Substitutions in a nanobody against an OmpR/PhoB-type domain-containing protein

The target was an OmpR/PhoB-type domain-containing protein from Myxococcota.

Target sequence: MSYRDAHLCVSSGREPRVHDAPPPRLVIAAGAEWFQVGAQPRVILETRVPLRRLLIALGELKLHSPEAVLPVTAAFEAGWPGERASPAAAAMRVYTAVHSLRRFGLRGLLVRRRRGYVLDIDVHFAANESQFPPAVPSPLDAPYEDIARSA

Starting nanobody, numbered sequentially along the chain: QVQLQESGGGLVQAGGSLRLSCAASGQPISNYIMGWFRQAPGKEREFVALIGALIGFAYYADSVQGRFTISRDNAETTVYLQMNSLKPEDTAVYYCAARDVFDYTGDKSFQYWGQGTQVTVSS

Predicted structure:
Amino acid sequence: MSYRDAHLCVSSGREPRVHDAPPPRLVIAAGAEWFQVGAQPRVILETRVPLRRLLIALGELKLHSPEAVLPVTAAFEAGWPGERASPAAAAMRVYTAVHSLRRFGLRGLLVRRRRGYVLDIDVHFAANESQFPPAVPSPLDAPYEDIARSA
Amino acid sequence: QVQLQESGGGLVQAGGSLRLSCAASGQPISNYIMGWFRQAPGKEREFVALIGALIGFAYYADSVQGRFTISRDNAETTVYLQMNSLKPEDTAVYYCAARDVFDYTGDKSFQYWGQGTQVTVSS
């Protein structure tokens, strides 16, 4: 039905369009005041500074070392700069922060690997956010990949 | 366009220290994730350290953790790699690299690279 579908037959020599929708992505504000998974509503983190810092560290690591994981010790340093804690206390802070980020919308996307954490999703940082985005509900929505995964 | 030039390499005795500098020109590097990589003869280039653009997060390869420190200056035109407790295994050409944290054109590799500076650690 669509002329784009007529061009989709790439196996016969075209690349179209239907464009397969690109995979979902995680967009993070430059200060991580908010993040957005695919087409889902933005999630506001504004006052949760350790979560924002941790998300930024995870995101920056994903951008240039997508196979690297953020070790628990580095996650603690990112989220709580200059603080000291025993290894066990530092780990508990990280685990609690990771749990919170998962509950806010990164369940299934913020994953544990052998030695730490990684974002299992493409990451973009938003450069030009000049105003506070309106919060649109629903931390209850499962991560929705309509645009990102199908796009 | 960013141009990167490394300096500070040289010959040093094992156990010694060196500080590498990476000077950026063309534009400020404040929005760039900066990294150091190295390549020893006959080996593939390997990651050494990076420093994030947004919160200054630093991340290190296991082989240098605790010995090397990456930093950037307040004017955000120069990135440093302080290398302490050097070992012969650290002998390599060291490269500085940059990636714009906000530029997503589909390629996730570092976009700009310096020419390299030789570090030789004698026993």

All structures and binding outcomes here were predicted from modeled complexes, and none was measured.

The binder with G106→T was predicted to outbind the starting design. Neither glycine nor threonine at this CDR3 position held a steady contact with the target, so the contacts did not explain the gain, though threonine may have restrained the loop. This variant became the parent sequence, the best design so far and the basis for further substitutions.

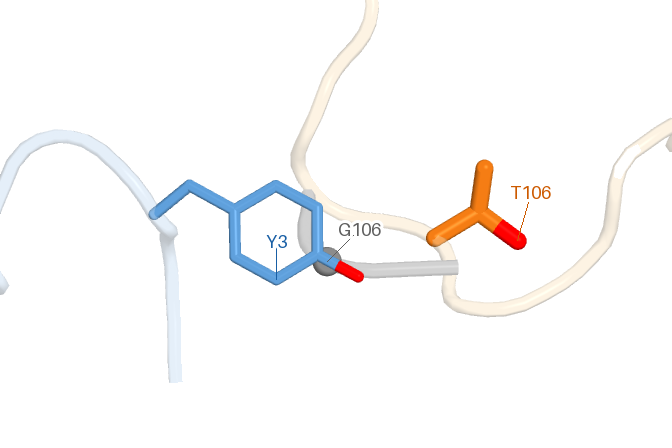
G106→T near target Y3, with the old binder laid onto the new pose, the old residue in gray, the new in orange and the target in blue. These views use one predicted model apiece and draw its polar contacts as dashes; only those that persist from model to model count as bonds in the text.

The L54→E/F57→I/F102→R variant was predicted to bind far less tightly than the parent sequence, and had no reliable pose. In CDR2, L54 had rested against target A30, I56, E60 and F125, and F57 against A57, L70, A74 and A78. In CDR3, F102 had covered target A30 and F125 through A127. Putting charges on these largely nonpolar patches, including an acid beside E60, was probably costly, although no substitution was isolated.

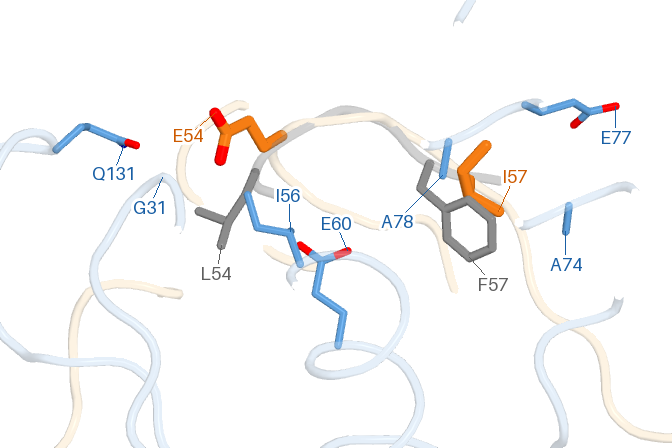
L54→E and F57→I with target I56, E60, A74 and A78.

For the binder carrying F102→I/S109→R/F110→L, modeled association was strongly disfavored relative to the parent sequence, and the pose shifted. I102 still reached target F125 and A127 but no longer A30 or A126. S109 had hydrogen-bonded to the backbone of target H64, and both S109 and F110 had lain against that histidine. Neither replacement held a steady contact, so CDR3 lost support at two sites together.

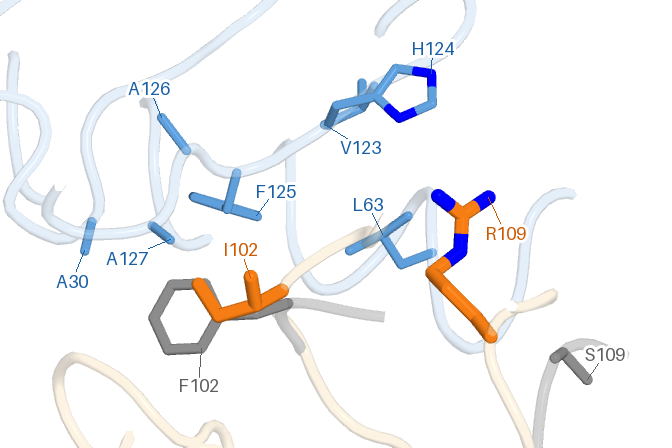
F102→I and S109→R with target A30, L63, F125, A126 and A127.

With I33→L/Y59→N, the binder was expected to be far looser than the parent sequence, and it could not be placed with confidence. I33 in CDR1 had touched target E60 and L63. Y59 in CDR2 had nestled against target L61 and P71 and hydrogen-bonded to the backbone of V69. Asparagine was probably too short to do both jobs, though the altered branching at position 33 may also have mattered.

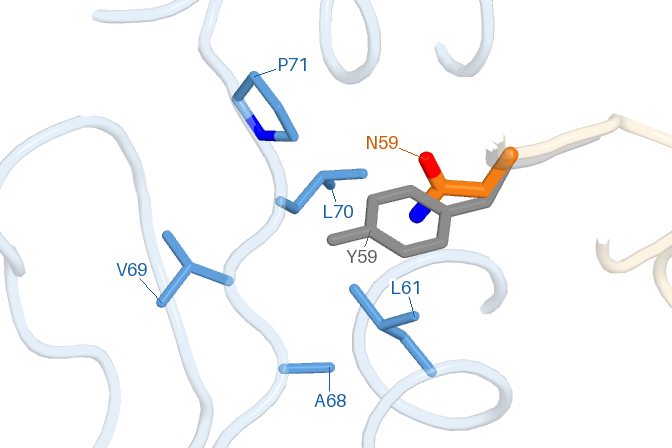
Y59→N with target L61, V69 and P71, the variant laid onto the earlier design's pose.

The binder with Y104→R alone was predicted to underperform the parent sequence by a wide margin, with no dependable pose. Y104 in CDR3 had lain against H124, on a target strand. In this sequence, a flexible, charged side chain apparently could not stand in for the aromatic ring.

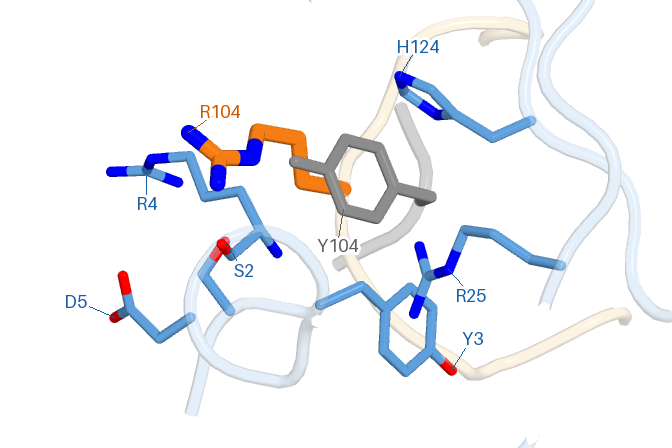
Y104→R with target R4, R25 and H124, the variant laid onto the earlier design's pose.

The L54→I/Y59→N/Y104→M variant was computed to bind much less tightly than the parent sequence, and its placement was uncertain. It altered the leucine beside target I56 and F125, the tyrosine bonded to V69 and the ring against H124. Isoleucine and methionine kept nonpolar character but changed shape. Y59→N had now appeared in two poor variants, making it a suspect without isolating it.

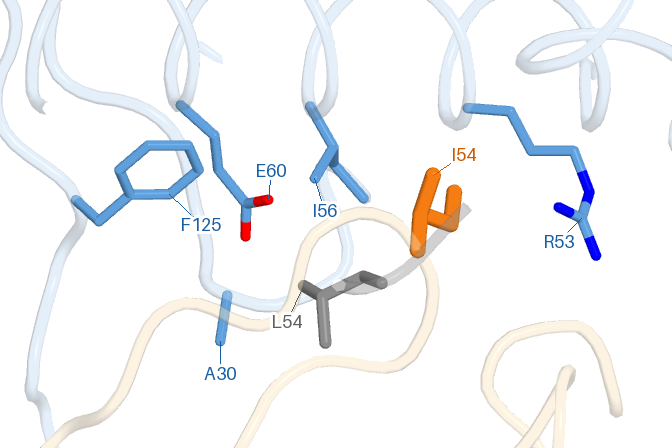
L54→I with target A30, I56, E60 and F125.

For the binder carrying L54→Y/Y59→W, predicted association was heavily disfavored against the parent sequence, and no trustworthy pose emerged. Tyrosine may have crowded the space between target A30, I56, E60 and F125, while tryptophan lacked the hydroxyl that probably linked Y59 to target V69. Larger rings did not improve on the original pair.

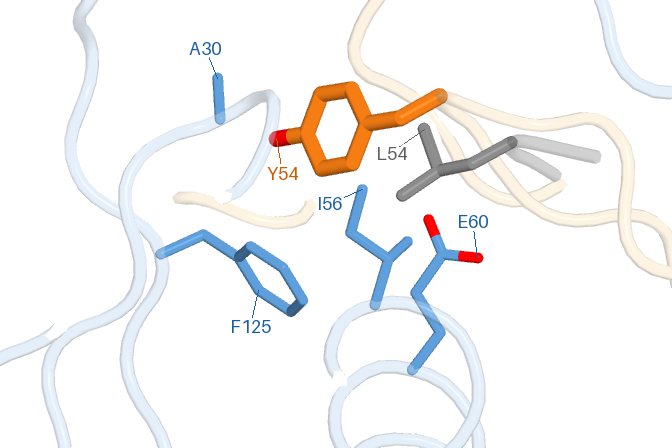
L54→Y with target A30, I56, E60 and F125.

With V101→L/T105→Y in CDR3, the binder was expected to be looser than the parent sequence. Leucine met target E60 and F125 just as valine had, and position 105 had no steady contact before or after. The contacts left the decline unexplained.

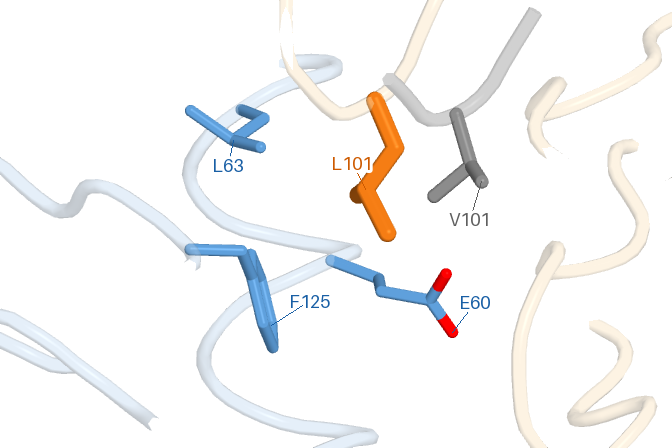
V101→L with target E60, L63 and F125.

The binder with A58→R/Y104→R/S109→G was predicted to outbind the parent sequence. Position 58 in CDR2 stayed clear of the target, R104 lay against target H124 as tyrosine had, and binder F57 lost touch with target A74. Where S109 had bonded to target H64, G109 made backbone-to-backbone hydrogen bonds with both L63 and H64, perhaps because glycine let the loop settle closer to the end of that helix. Since Y104→R had fared badly alone, its effect evidently depended on one or both companions. All three substitutions entered the parent sequence.

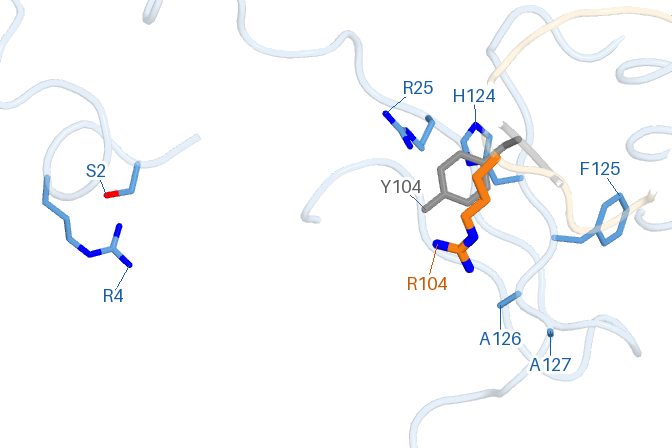
Y104→R with target R25, H124, F125 and A126.

The D107→G/F110→Y variant was predicted to bind more tightly than that new parent sequence. Position 107 made no steady contact in either form. Y110 kept a ring against target H64 and added a hydrogen bond to it, a plausible use of the extra hydroxyl, although glycine could have helped through loop shape. Both substitutions were carried forward.

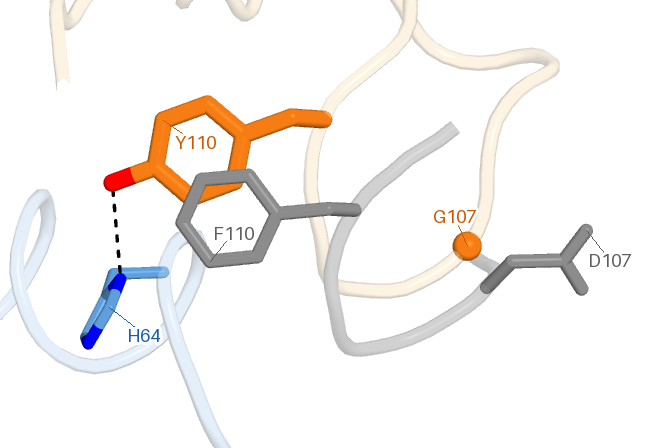
F110→Y and D107→G with target H64.

For the binder carrying R104→Y/K108→G, modeled association was on par with the parent sequence, which was retained. The restored tyrosine touched target F132 as well as H124. K108 had lain along target K62, L63 and P66 and formed a salt bridge with D122, whereas glycine only grazed that area and lost the bridge. A gain at one position may have offset a loss at the other.

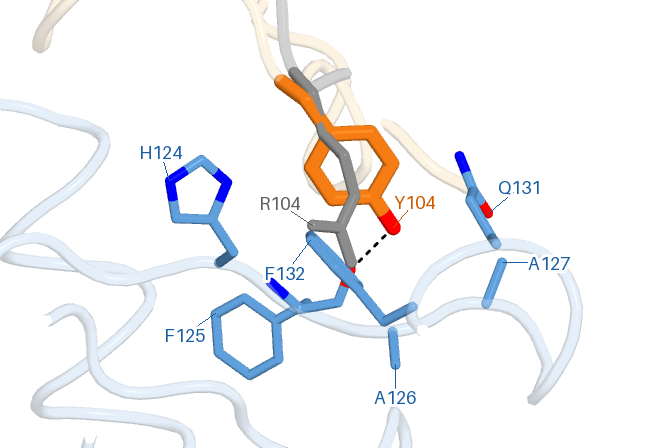
R104→Y with target H124, F125 and F132.

With I33→D/L54→I/Y59→M, the binder was expected to be much looser than the parent sequence, and it adopted a different pose. D33 put a negative charge near target E60, where isoleucine had offered a nonpolar surface, and probably repelled it. I54 moved to target R53, I56, A57 and A78, losing the backbone hydrogen bond to E60. M59 left the V69 loop for target P133 and P134.

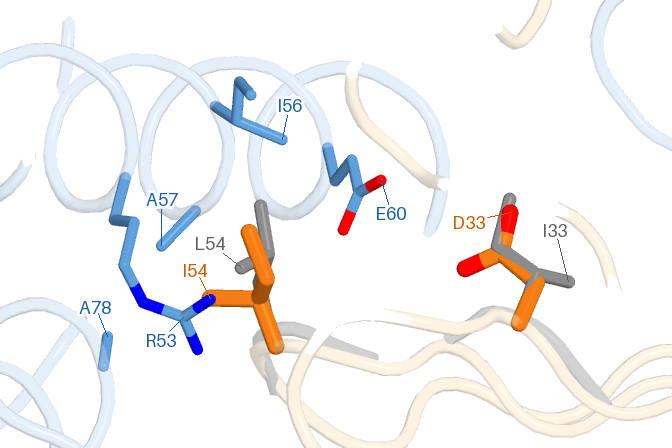
L54→I and I33→D with target R53, I56, A57, E60 and A78, the old binder laid onto the new pose.

The binder with G56→Y/Y110→H was predicted to fall far short of the parent sequence. Y56 in CDR2 only brushed target R53, where glycine had made no steady contact, and H110 lost tyrosine's packing and hydrogen bond with target H64. The pose shifted, parting binder F47 from H64, V101 from E60 and K108 from P66. Binder I33 reached H64 and R99 bonded to the L63 backbone, apparently without compensating.

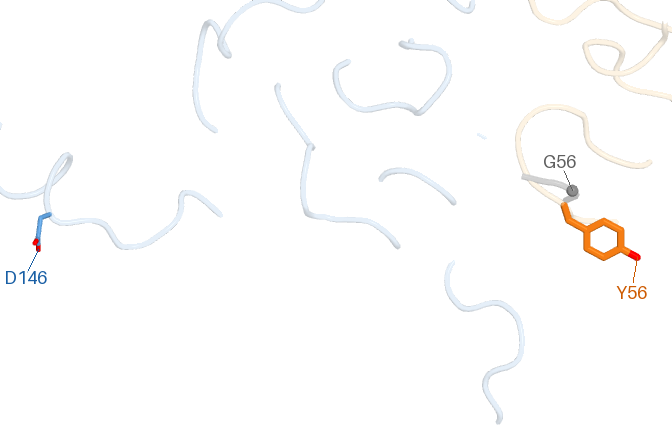
G56→Y with target D146.

The R99→K variant was computed to bind about as tightly as the parent sequence. Either long, basic side chain could rest against target L63 from CDR3. The pose shifted, and binder I33 and G109 lost their links to L63 at no evident cost. The parent sequence kept arginine.

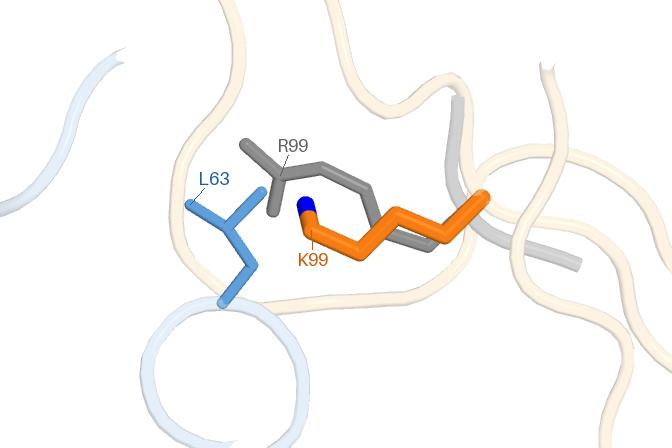
R99→K with target L63.

For the binder carrying L50→I/V101→R, predicted association was level with the parent sequence. I50 in CDR2 touched target H64 as leucine had. R101 stayed against target F125 and added a salt bridge with E60 and a hydrogen bond to the A30 backbone. Binder F57 and Y59 gained contact with E60 and H64, respectively, but L54 lost its packing against A30, E60 and F125. Arginine seemed to win its polar contacts at leucine's expense, and neither substitution was kept.

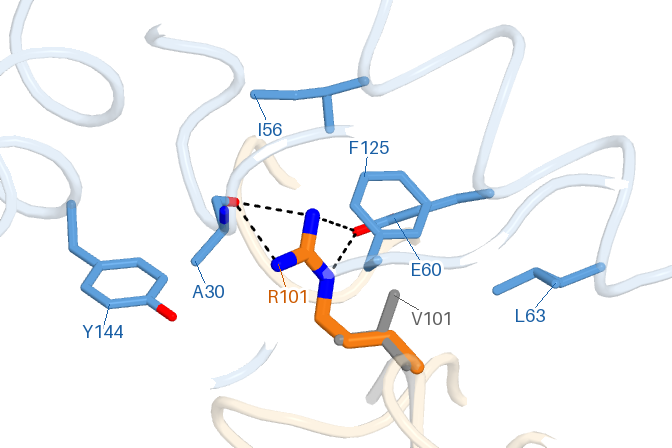
V101→R with target A30, E60 and F125.

With L50→P/I51→V/Y59→D, the binder was expected to be far looser than the parent sequence, and its pose was unresolved. L50 had touched target H64, while I51 had no steady contact. Proline may have distorted the strand leading into CDR2, and a short, charged aspartate seemed ill suited to replace Y59 against target L61, A68 and P71.

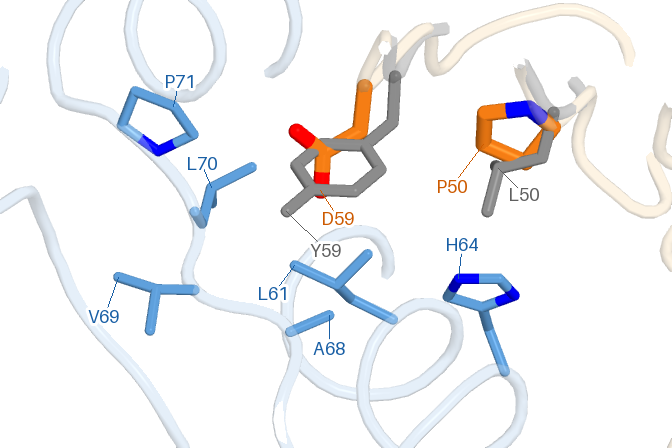
Y59→D and L50→P with target L61, H64, V69 and P71, the variant laid onto the earlier design's pose.

The best design overall carried A58→R/Y104→R/G106→T/D107→G/S109→G/F110→Y. It was predicted to bind far better than the start, with a confidently modeled interface.

Final sequence: QVQLQESGGGLVQAGGSLRLSCAASGQPISNYIMGWFRQAPGKEREFVALIGALIGFRYYADSVQGRFTISRDNAETTVYLQMNSLKPEDTAVYYCAARDVFDRTTGKGYQYWGQGTQVTVSS

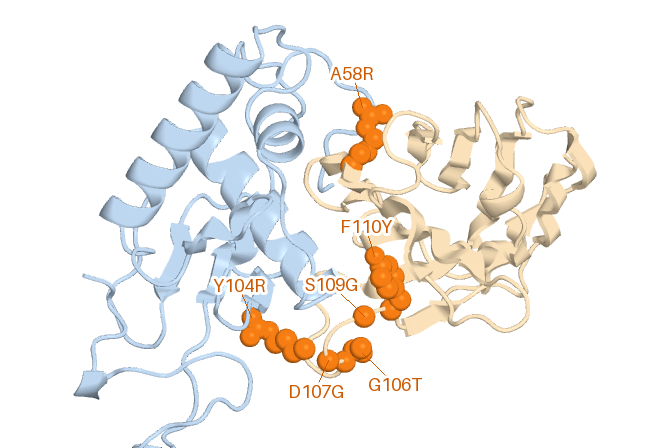
The final complex, with the target in pale blue, the binder in pale orange and side chains that differ from the start as orange spheres.

The predictions favored a binder that wrapped the target helix from R53 to H64 and reached the neighboring F125 strand. They favored keeping nonpolar I33 beside target E60 and L63, leucine at 54 against I56 and F125, aromatic F57 and F102 on alanine-rich patches, and Y59 for its ring and its bond to the V69 backbone. Evidence for these came from contacts and combined substitutions, so their individual weights remained uncertain.

Around target L63 and H64, the preferred design used glycine at 109 for backbone pairing and tyrosine at 110 for packing and hydrogen bonding, supported by binder F37, F47 and L50. Salt bridges joined binder K108 to target D122 and binder D62 to target R115. Position 99 accepted either arginine or lysine, while arginine at 104 worked only alongside other changes. The predictions argued against acids near target E60, replacing L54 or Y59, and shrinking the rings at 102 and 110.